Substitutions in a nanobody directed at an Achromobacter Imm8 family immunity protein

The starting nanobody covered a surface of the target, an Imm8 family immunity protein from Achromobacter, where strands bearing aromatic and acidic side chains met a helix and several loops. All structures were computed, and computation rather than measurement decided whether a substitution improved, reduced or maintained binding.

Target sequence: MKVLALKYLGFGNESLNSFAPDHPKNFCLWLDLSIGFLDEDDGDFFQVGICTPTWLAHQVSIRQVVVPRNLLIVEEFCFDVIKKKIEEIIMQSARDSGAESMAALSRYFSWEFDI

Starting nanobody: QVQLQESGGGLVQPGGSLRLSCAASGSTAIIYQMGWYRQAPGKQREQVATIQSGGSTNYADSVKGRFTISRDNAKNTVYLQMNSLKPEDTAVYYCNAKLEISPFRRGRSWGQGTQVTVSS

In silico complex, binder last:
Amino acid sequence: MKVLALKYLGFGNESLNSFAPDHPKNFCLWLDLSIGFLDEDDGDFFQVGICTPTWLAHQVSIRQVVVPRNLLIVEEFCFDVIKKKIEEIIMQSARDSGAESMAALSRYFSWEFDI
Amino acid sequence: QVQLQESGGGLVQPGGSLRLSCAASGSTAIIYQMGWYRQAPGKQREQVATIQSGGSTNYADSVKGRFTISRDNAKNTVYLQMNSLKPEDTAVYYCNAKLEISPFRRGRSWGQGTQVTVSS
């Protein structure tokens, strides 16, 4: 079985405070990921949104119905908790082939080649 | 739904210049970043330059001072001016757009690529 690894995790813009939202219980933050096999230098690009129930409830109150994709819902911002969950999802998404592994990851993360 | 069309690639001598263009069309999504990536044979695709909707730019160290990214919002087009070209700039150059489909859904769109060859 091949081993998937997180090659890169980014917080969009590069400010020192980009890793801590102004309102830790009311936000939506999109992370950039690169994920590939442990023994390879290459990875595919993915994105995942991290949001809170308070933020999402506000979106629902405005729109009545939302159809979100590729969101992880957390009560409060905590980088270590978020990263640990992302790594767990990556580990459980490993398959026998690269194509199957990228497809499995796409159930959770927005894959660069997904339409 | 966003389609990206690159142009401006070709063969050029070292020290020469090229200007790449990428026109975006057919979109209901908000494009919040456009940029250029490149891939040489047997190598990883790398970011070359990006421009945010607010105008902020970012460049790879290997191209700083030689390449300039710019945007024409009226034409929904991004440009890469490449000066002082070197053989190591030889690659297929891809346009990329980051899309906000909704506040809770993001995506990317890629162009088909344009070949840049720097050779004497």

Numbering is sequential along each chain and follows no antibody scheme. Initially, the binder's CDR3 reached from target W30 and D32 to the helix around W55, while its framework residues Y37 and W110 lay against target F45.

Design 1. Relative to the starting nanobody, F104Y/R106P made a much poorer predicted binder. In CDR3, F104 had nestled among target W55, Q59, R63, V66, P68 and L71, while R106 had rested on target W30 and made a backbone hydrogen bond to S110. The variant could not be placed reliably. Proline may have distorted the loop, but its effect was inseparable from that of the added hydroxyl.

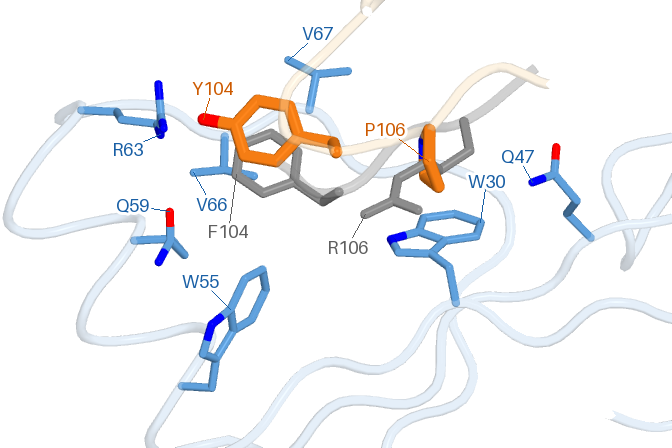
F104Y/R106P, with old side chains in gray, new ones in orange and target residues, including W30, W55 and R63, in blue. In every panel, a dashed line is a polar contact in that particular model; the text goes by what most predictions agree on, which may be fewer bonds.

Design 2. The model indicated that R106H/G107R strengthened the interface, and this became the running best. H106 preserved the contacts with target W30 and S110 and added a hydrogen bond to W30, suggesting that a polar ring suited the indole. R107 only grazed target Q47, S110 and D114. Elsewhere, binder P103 gained a backbone hydrogen bond to W30, and binder T50 and Q52 reached target N13.

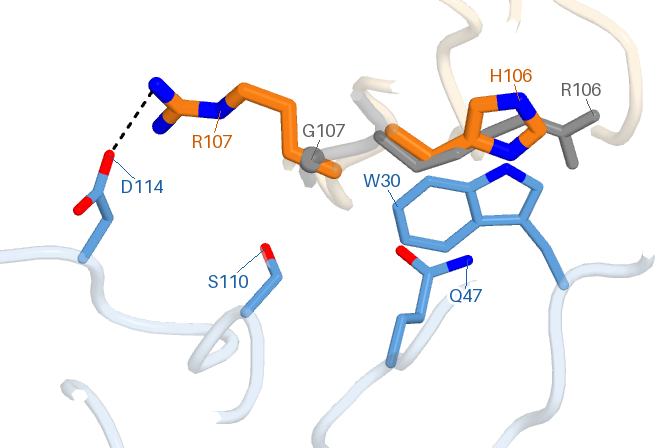
R106H/G107R with target W30, Q47, S110 and D114.

Design 3. Binding was evaluated for Q52E/R108S, which hurt it greatly in the prediction. In CDR2, E52 lost the glutamine's contact with target N13. In CDR3, R108 had formed a salt bridge with target D32 and leaned on F45, whereas serine offered only a backbone hydrogen bond to target Q47. Binder Y37 also left F45, so a looser hold on the strands probably contributed.

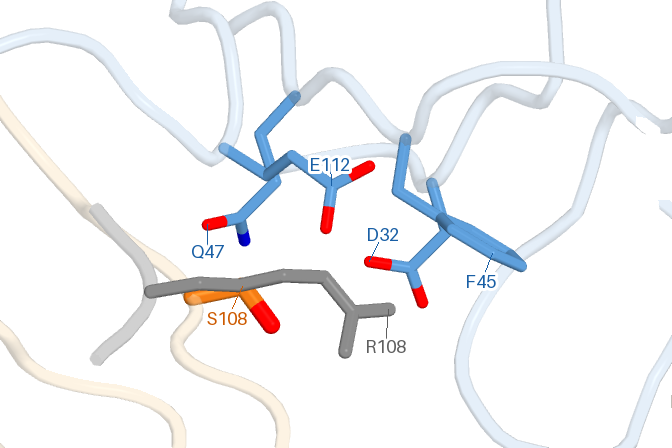
R108S with target D32, F45, Q47 and E112.

Design 4. Compared with the running best, T57I/H106R gave a poorer predicted binder. Arginine still lay on target W30 but lacked the histidine's hydrogen bond to it. In CDR2, I57 lost a marginal contact with target N13, from which binder T50 and N58 also withdrew. Either set of losses could have accounted for the decline.

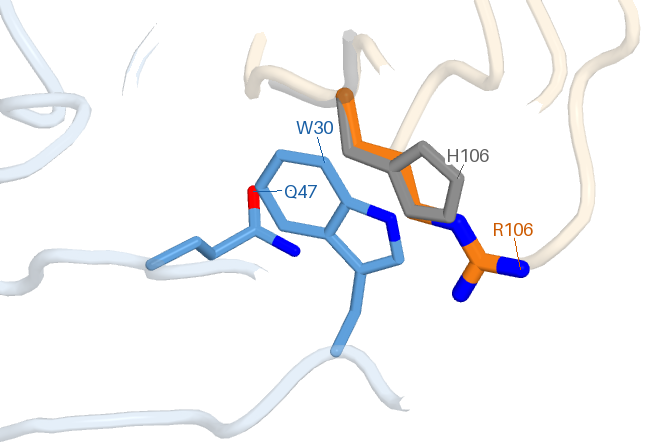
H106R with target W30 and Q47.

Design 5. In the model, Q52T/H106L severely weakened the interface. Q52 had touched target N13, and H106 had engaged target W30 and S110. No dependable arrangement emerged for the variant, so leucine's inability to hydrogen-bond through its side chain remained only a possible cause.

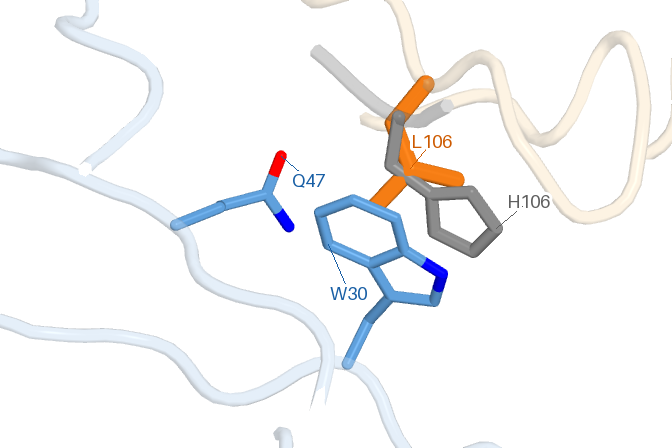
H106L with target W30 and Q47.

Design 6. On evaluation, N58F/S102D helped predicted binding, and both substitutions were carried forward. In CDR2, F58 lay against target N13 as the asparagine had, perhaps offering the amide a broader face. Neither serine nor aspartate at CDR3 position 102 held a steady contact. The gain may have been partly indirect, since binder R108 and W110 settled against target E112, and W110 also against F113.

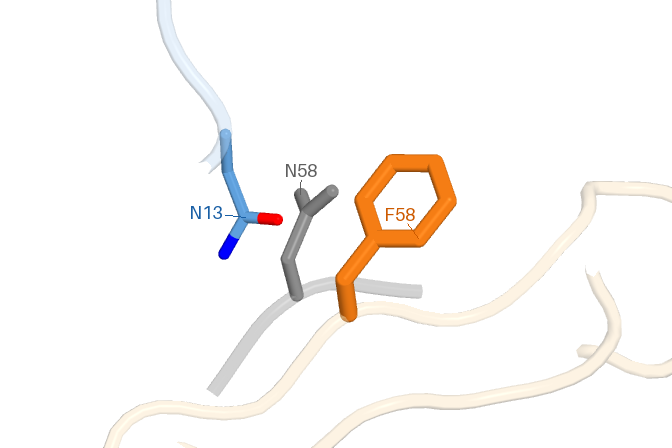
N58F with target N13.

Design 7. Relative to the running best, S56M/R107Y produced a far poorer predicted binder. R107 had by now hydrogen-bonded to the backbone of target D114 and I115, despite the nearby positive charge of target R69. Tyrosine bonded to R69 and still touched I115 but lost those backbone bonds, and framework R45 lost its salt bridge to target E112. These losses plausibly outweighed any relief of repulsion. In CDR2, M56 gave up only a faint contact with target N13.

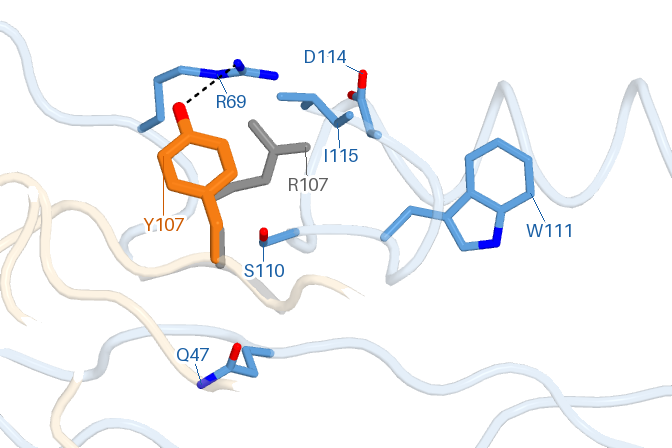
R107Y with target R69, S110, D114 and I115.

Design 8. According to the model, Q52S/K98N greatly weakened the interface. K98 in CDR3 had formed a salt bridge with target D32, whereas the shorter, neutral asparagine merely brushed target Q47. Q52 had only skimmed target G12 and N13, and serine held no contact, making the lost charge pair the likelier cause.

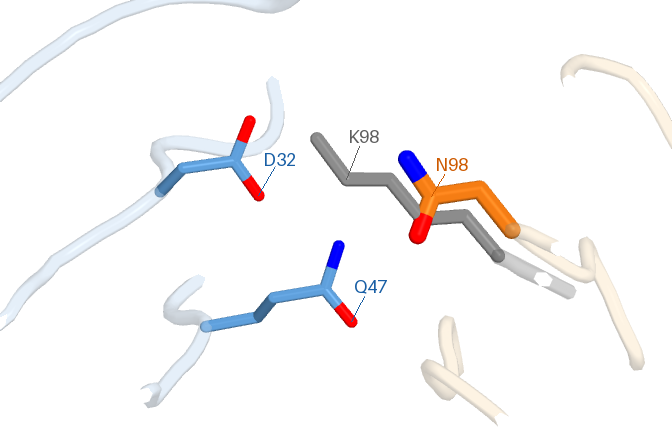
K98N with target D32 and Q47.

Design 9. Binding was computed for T50S/R105L, which neither helped nor hurt appreciably, and the running best was kept. Threonine and serine at CDR2 position 50 both lay at the fringe of target N13, to which framework Q47 gained a hydrogen bond. L105 rested on target R69 as the arginine had, suggesting that this CDR3 contact needed no positive charge.

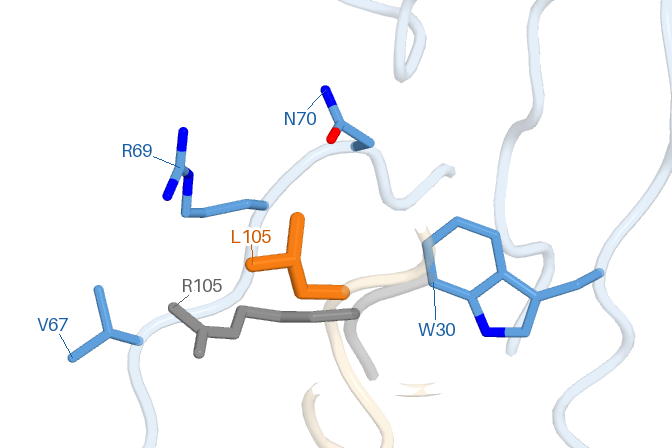
R105L with target W30, V67, R69 and N70.

Design 10. Against the running best, R107G/R108S made a much poorer predicted binder. Glycine surrendered the hydrogen bonds to the backbone of target D114 and I115, and serine could not reproduce the packing of R108 against target F45 and E112. Binder P103 also lost its bond to target W30, so removing both long side chains may have loosened CDR3 more widely.

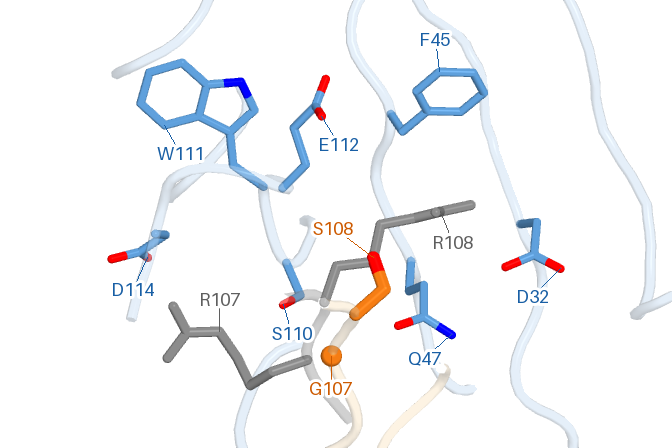
R107G/R108S with target D32, F45, E112 and D114.

Design 11. The model showed F104G/R105Y strengthening the interface, and this became the running best. The phenylalanine's packing against target W55, R63, V66, V67, P68 and L71 gave way to main-chain hydrogen bonding between G104 and target R69 and N70. Y105 kept the packing on R69 and added a hydrogen bond, while binder D102 reached target V66. Glycine may have let the backbones approach closely enough to offset the lost hydrophobic contact.

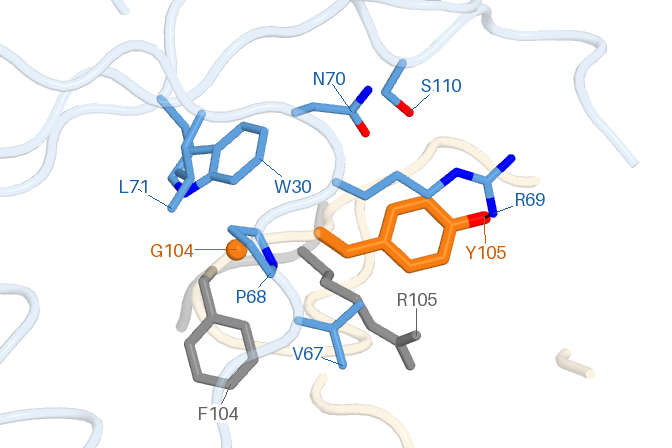
F104G/R105Y with target V67, P68, R69, N70 and L71.

Design 12. When evaluated, Y32T/Y105L left predicted binding about the same and was not adopted. In CDR1, T32 lost the tyrosine's hydrogen bond to target Q47, and L105 stayed against target R69 without bonding to it. Either those bonds were dispensable, or new ones from binder R107 to target N70 and S110, replacing its bond to D114, compensated.

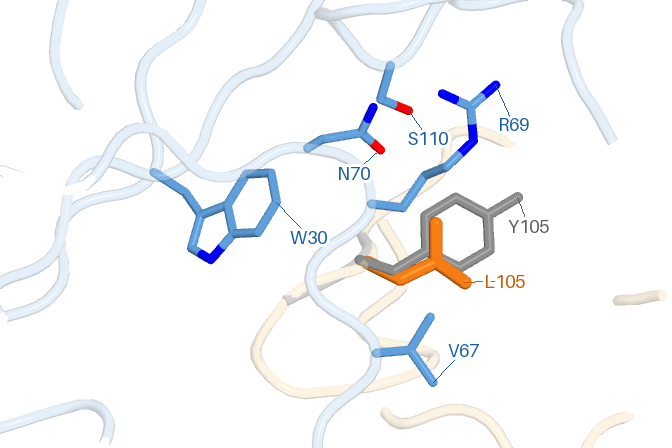
Y105L with target W30, V67, R69 and N70.

Design 13. Relative to the running best, Y105R/R108S yielded a far poorer predicted binder. Y105 had engaged target R69, and R108 had contacted target D32 and F45. The variant's placement was too uncertain to assign contacts. Because arginine at 105 had been tolerated earlier, while S108 recurred in large declines, suspicion fell mainly on the serine.

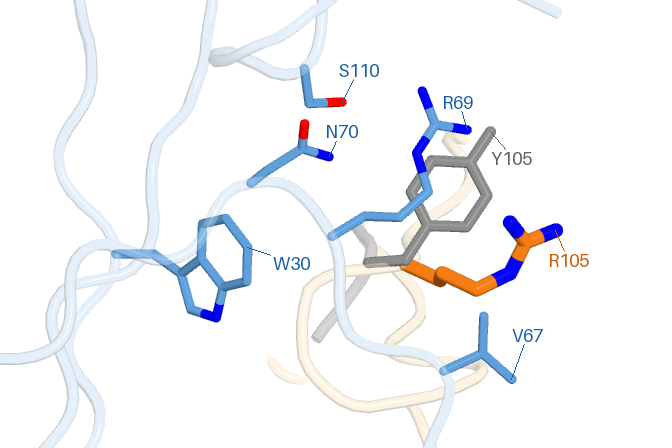
Y105R with target W30, R69, N70 and S110.

Design 14. As modelled, F58L/Y105E weakened the interface sharply. L58 still touched target N13, and E105 remained against target R69, exchanging a hydrogen bond for a salt bridge. Binder R107 came near the like-charged R69, but the contacts did not readily explain so large a decline.

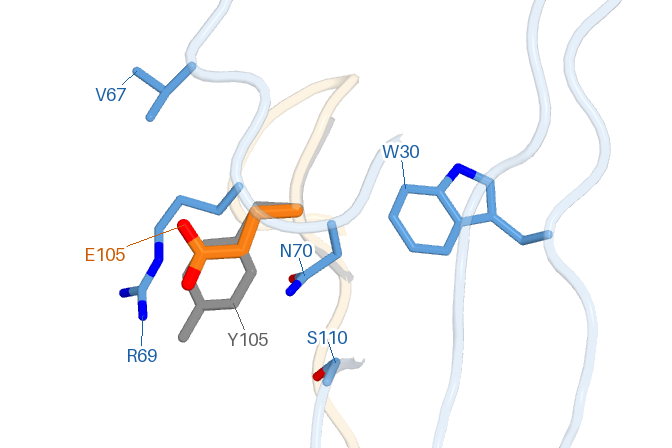
Y105E with target V67, R69, N70 and S110.

Design 15. Binding was assessed for F58S/H106R, which hurt it substantially in the prediction. The small serine lost the ring's contact with target N13. R106 retained the packing on target W30 and the backbone bond to S110, but neither it nor binder P103 hydrogen-bonded to W30. Losses at both sites probably contributed.

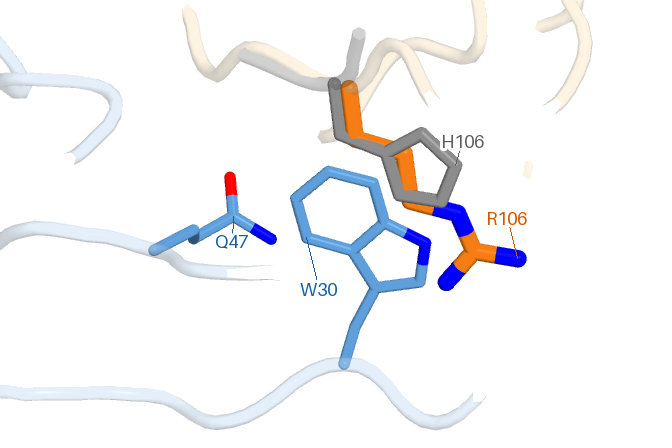
H106R with target W30 and Q47.

Design 16. Compared with the running best, D102Y/R107L made a much poorer predicted binder. D102 had lain against target V66 and V67 and bonded to the V67 backbone, while R107 had bonded to the backbone of target D114. No trustworthy complex was obtained, leaving crowding by tyrosine and the loss of these polar anchors as conjectures.

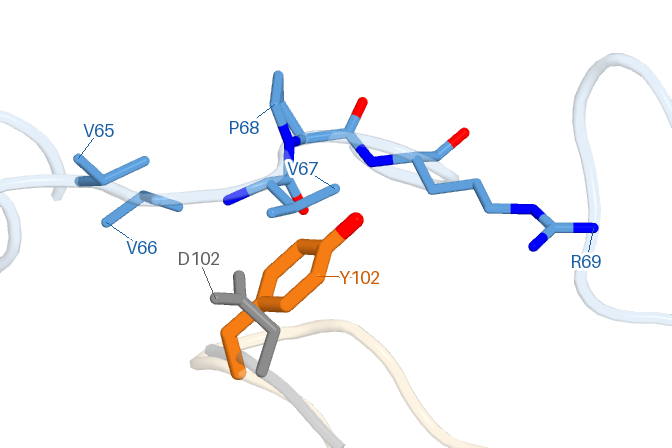
D102Y, laid onto the earlier design's pose, with target V65, V66, V67, P68 and R69.

The best overall was design 11, which carried N58F/S102D/F104G/R105Y/R106H/G107R. It was predicted to bind far better than the starting nanobody, and its interface was modelled with confidence.

Final nanobody: QVQLQESGGGLVQPGGSLRLSCAASGSTAIIYQMGWYRQAPGKQREQVATIQSGGSTFYADSVKGRFTISRDNAKNTVYLQMNSLKPEDTAVYYCNAKLEIDPGYHRRSWGQGTQVTVSS

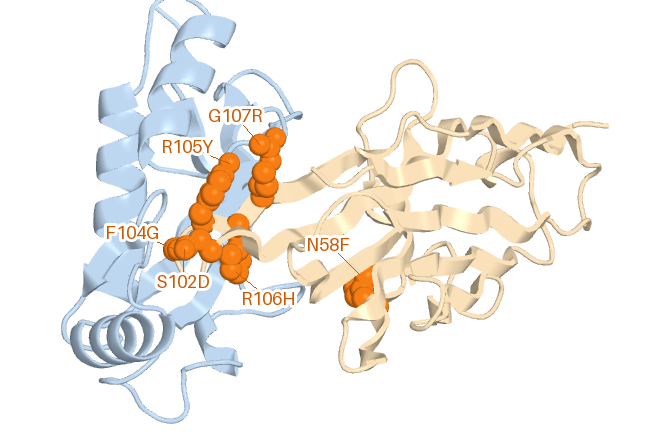
The whole final complex, with the target in pale blue, the binder in pale orange and side chains that differ from the start as orange spheres.

The predictions favored an interface carried by CDR3, although every design paired its substitutions, so individual preferences remained inferences. Long cationic side chains at binder 98 and 108 suited target D32, with R108 also covering target F45 alongside framework Y37, R45 and W110. Histidine at 106 suited target W30, and arginine at 107 reached the target backbone at D114. Along the target loop from V66 to N70, the favored combination was aspartate at 102 and glycine at 104, with binder P103 against the helix and either tyrosine or leucine at 105 against target R69. In CDR2, an aromatic ring at 58 was preferred over target N13, while binder positions 32 and 50 appeared more forgiving.

The predictions disfavored designs that shortened K98 or R108, or that replaced H106, R107 or F58. Replacements of Q52, tyrosine at 102 or 104, and glutamate at 105 appeared only in poorer designs, though always beside another suspect substitution. Overall, the computed preference was for hydrogen bonds to the target's loop backbones and to W30, combined with charge pairing at D32 and packing over F45.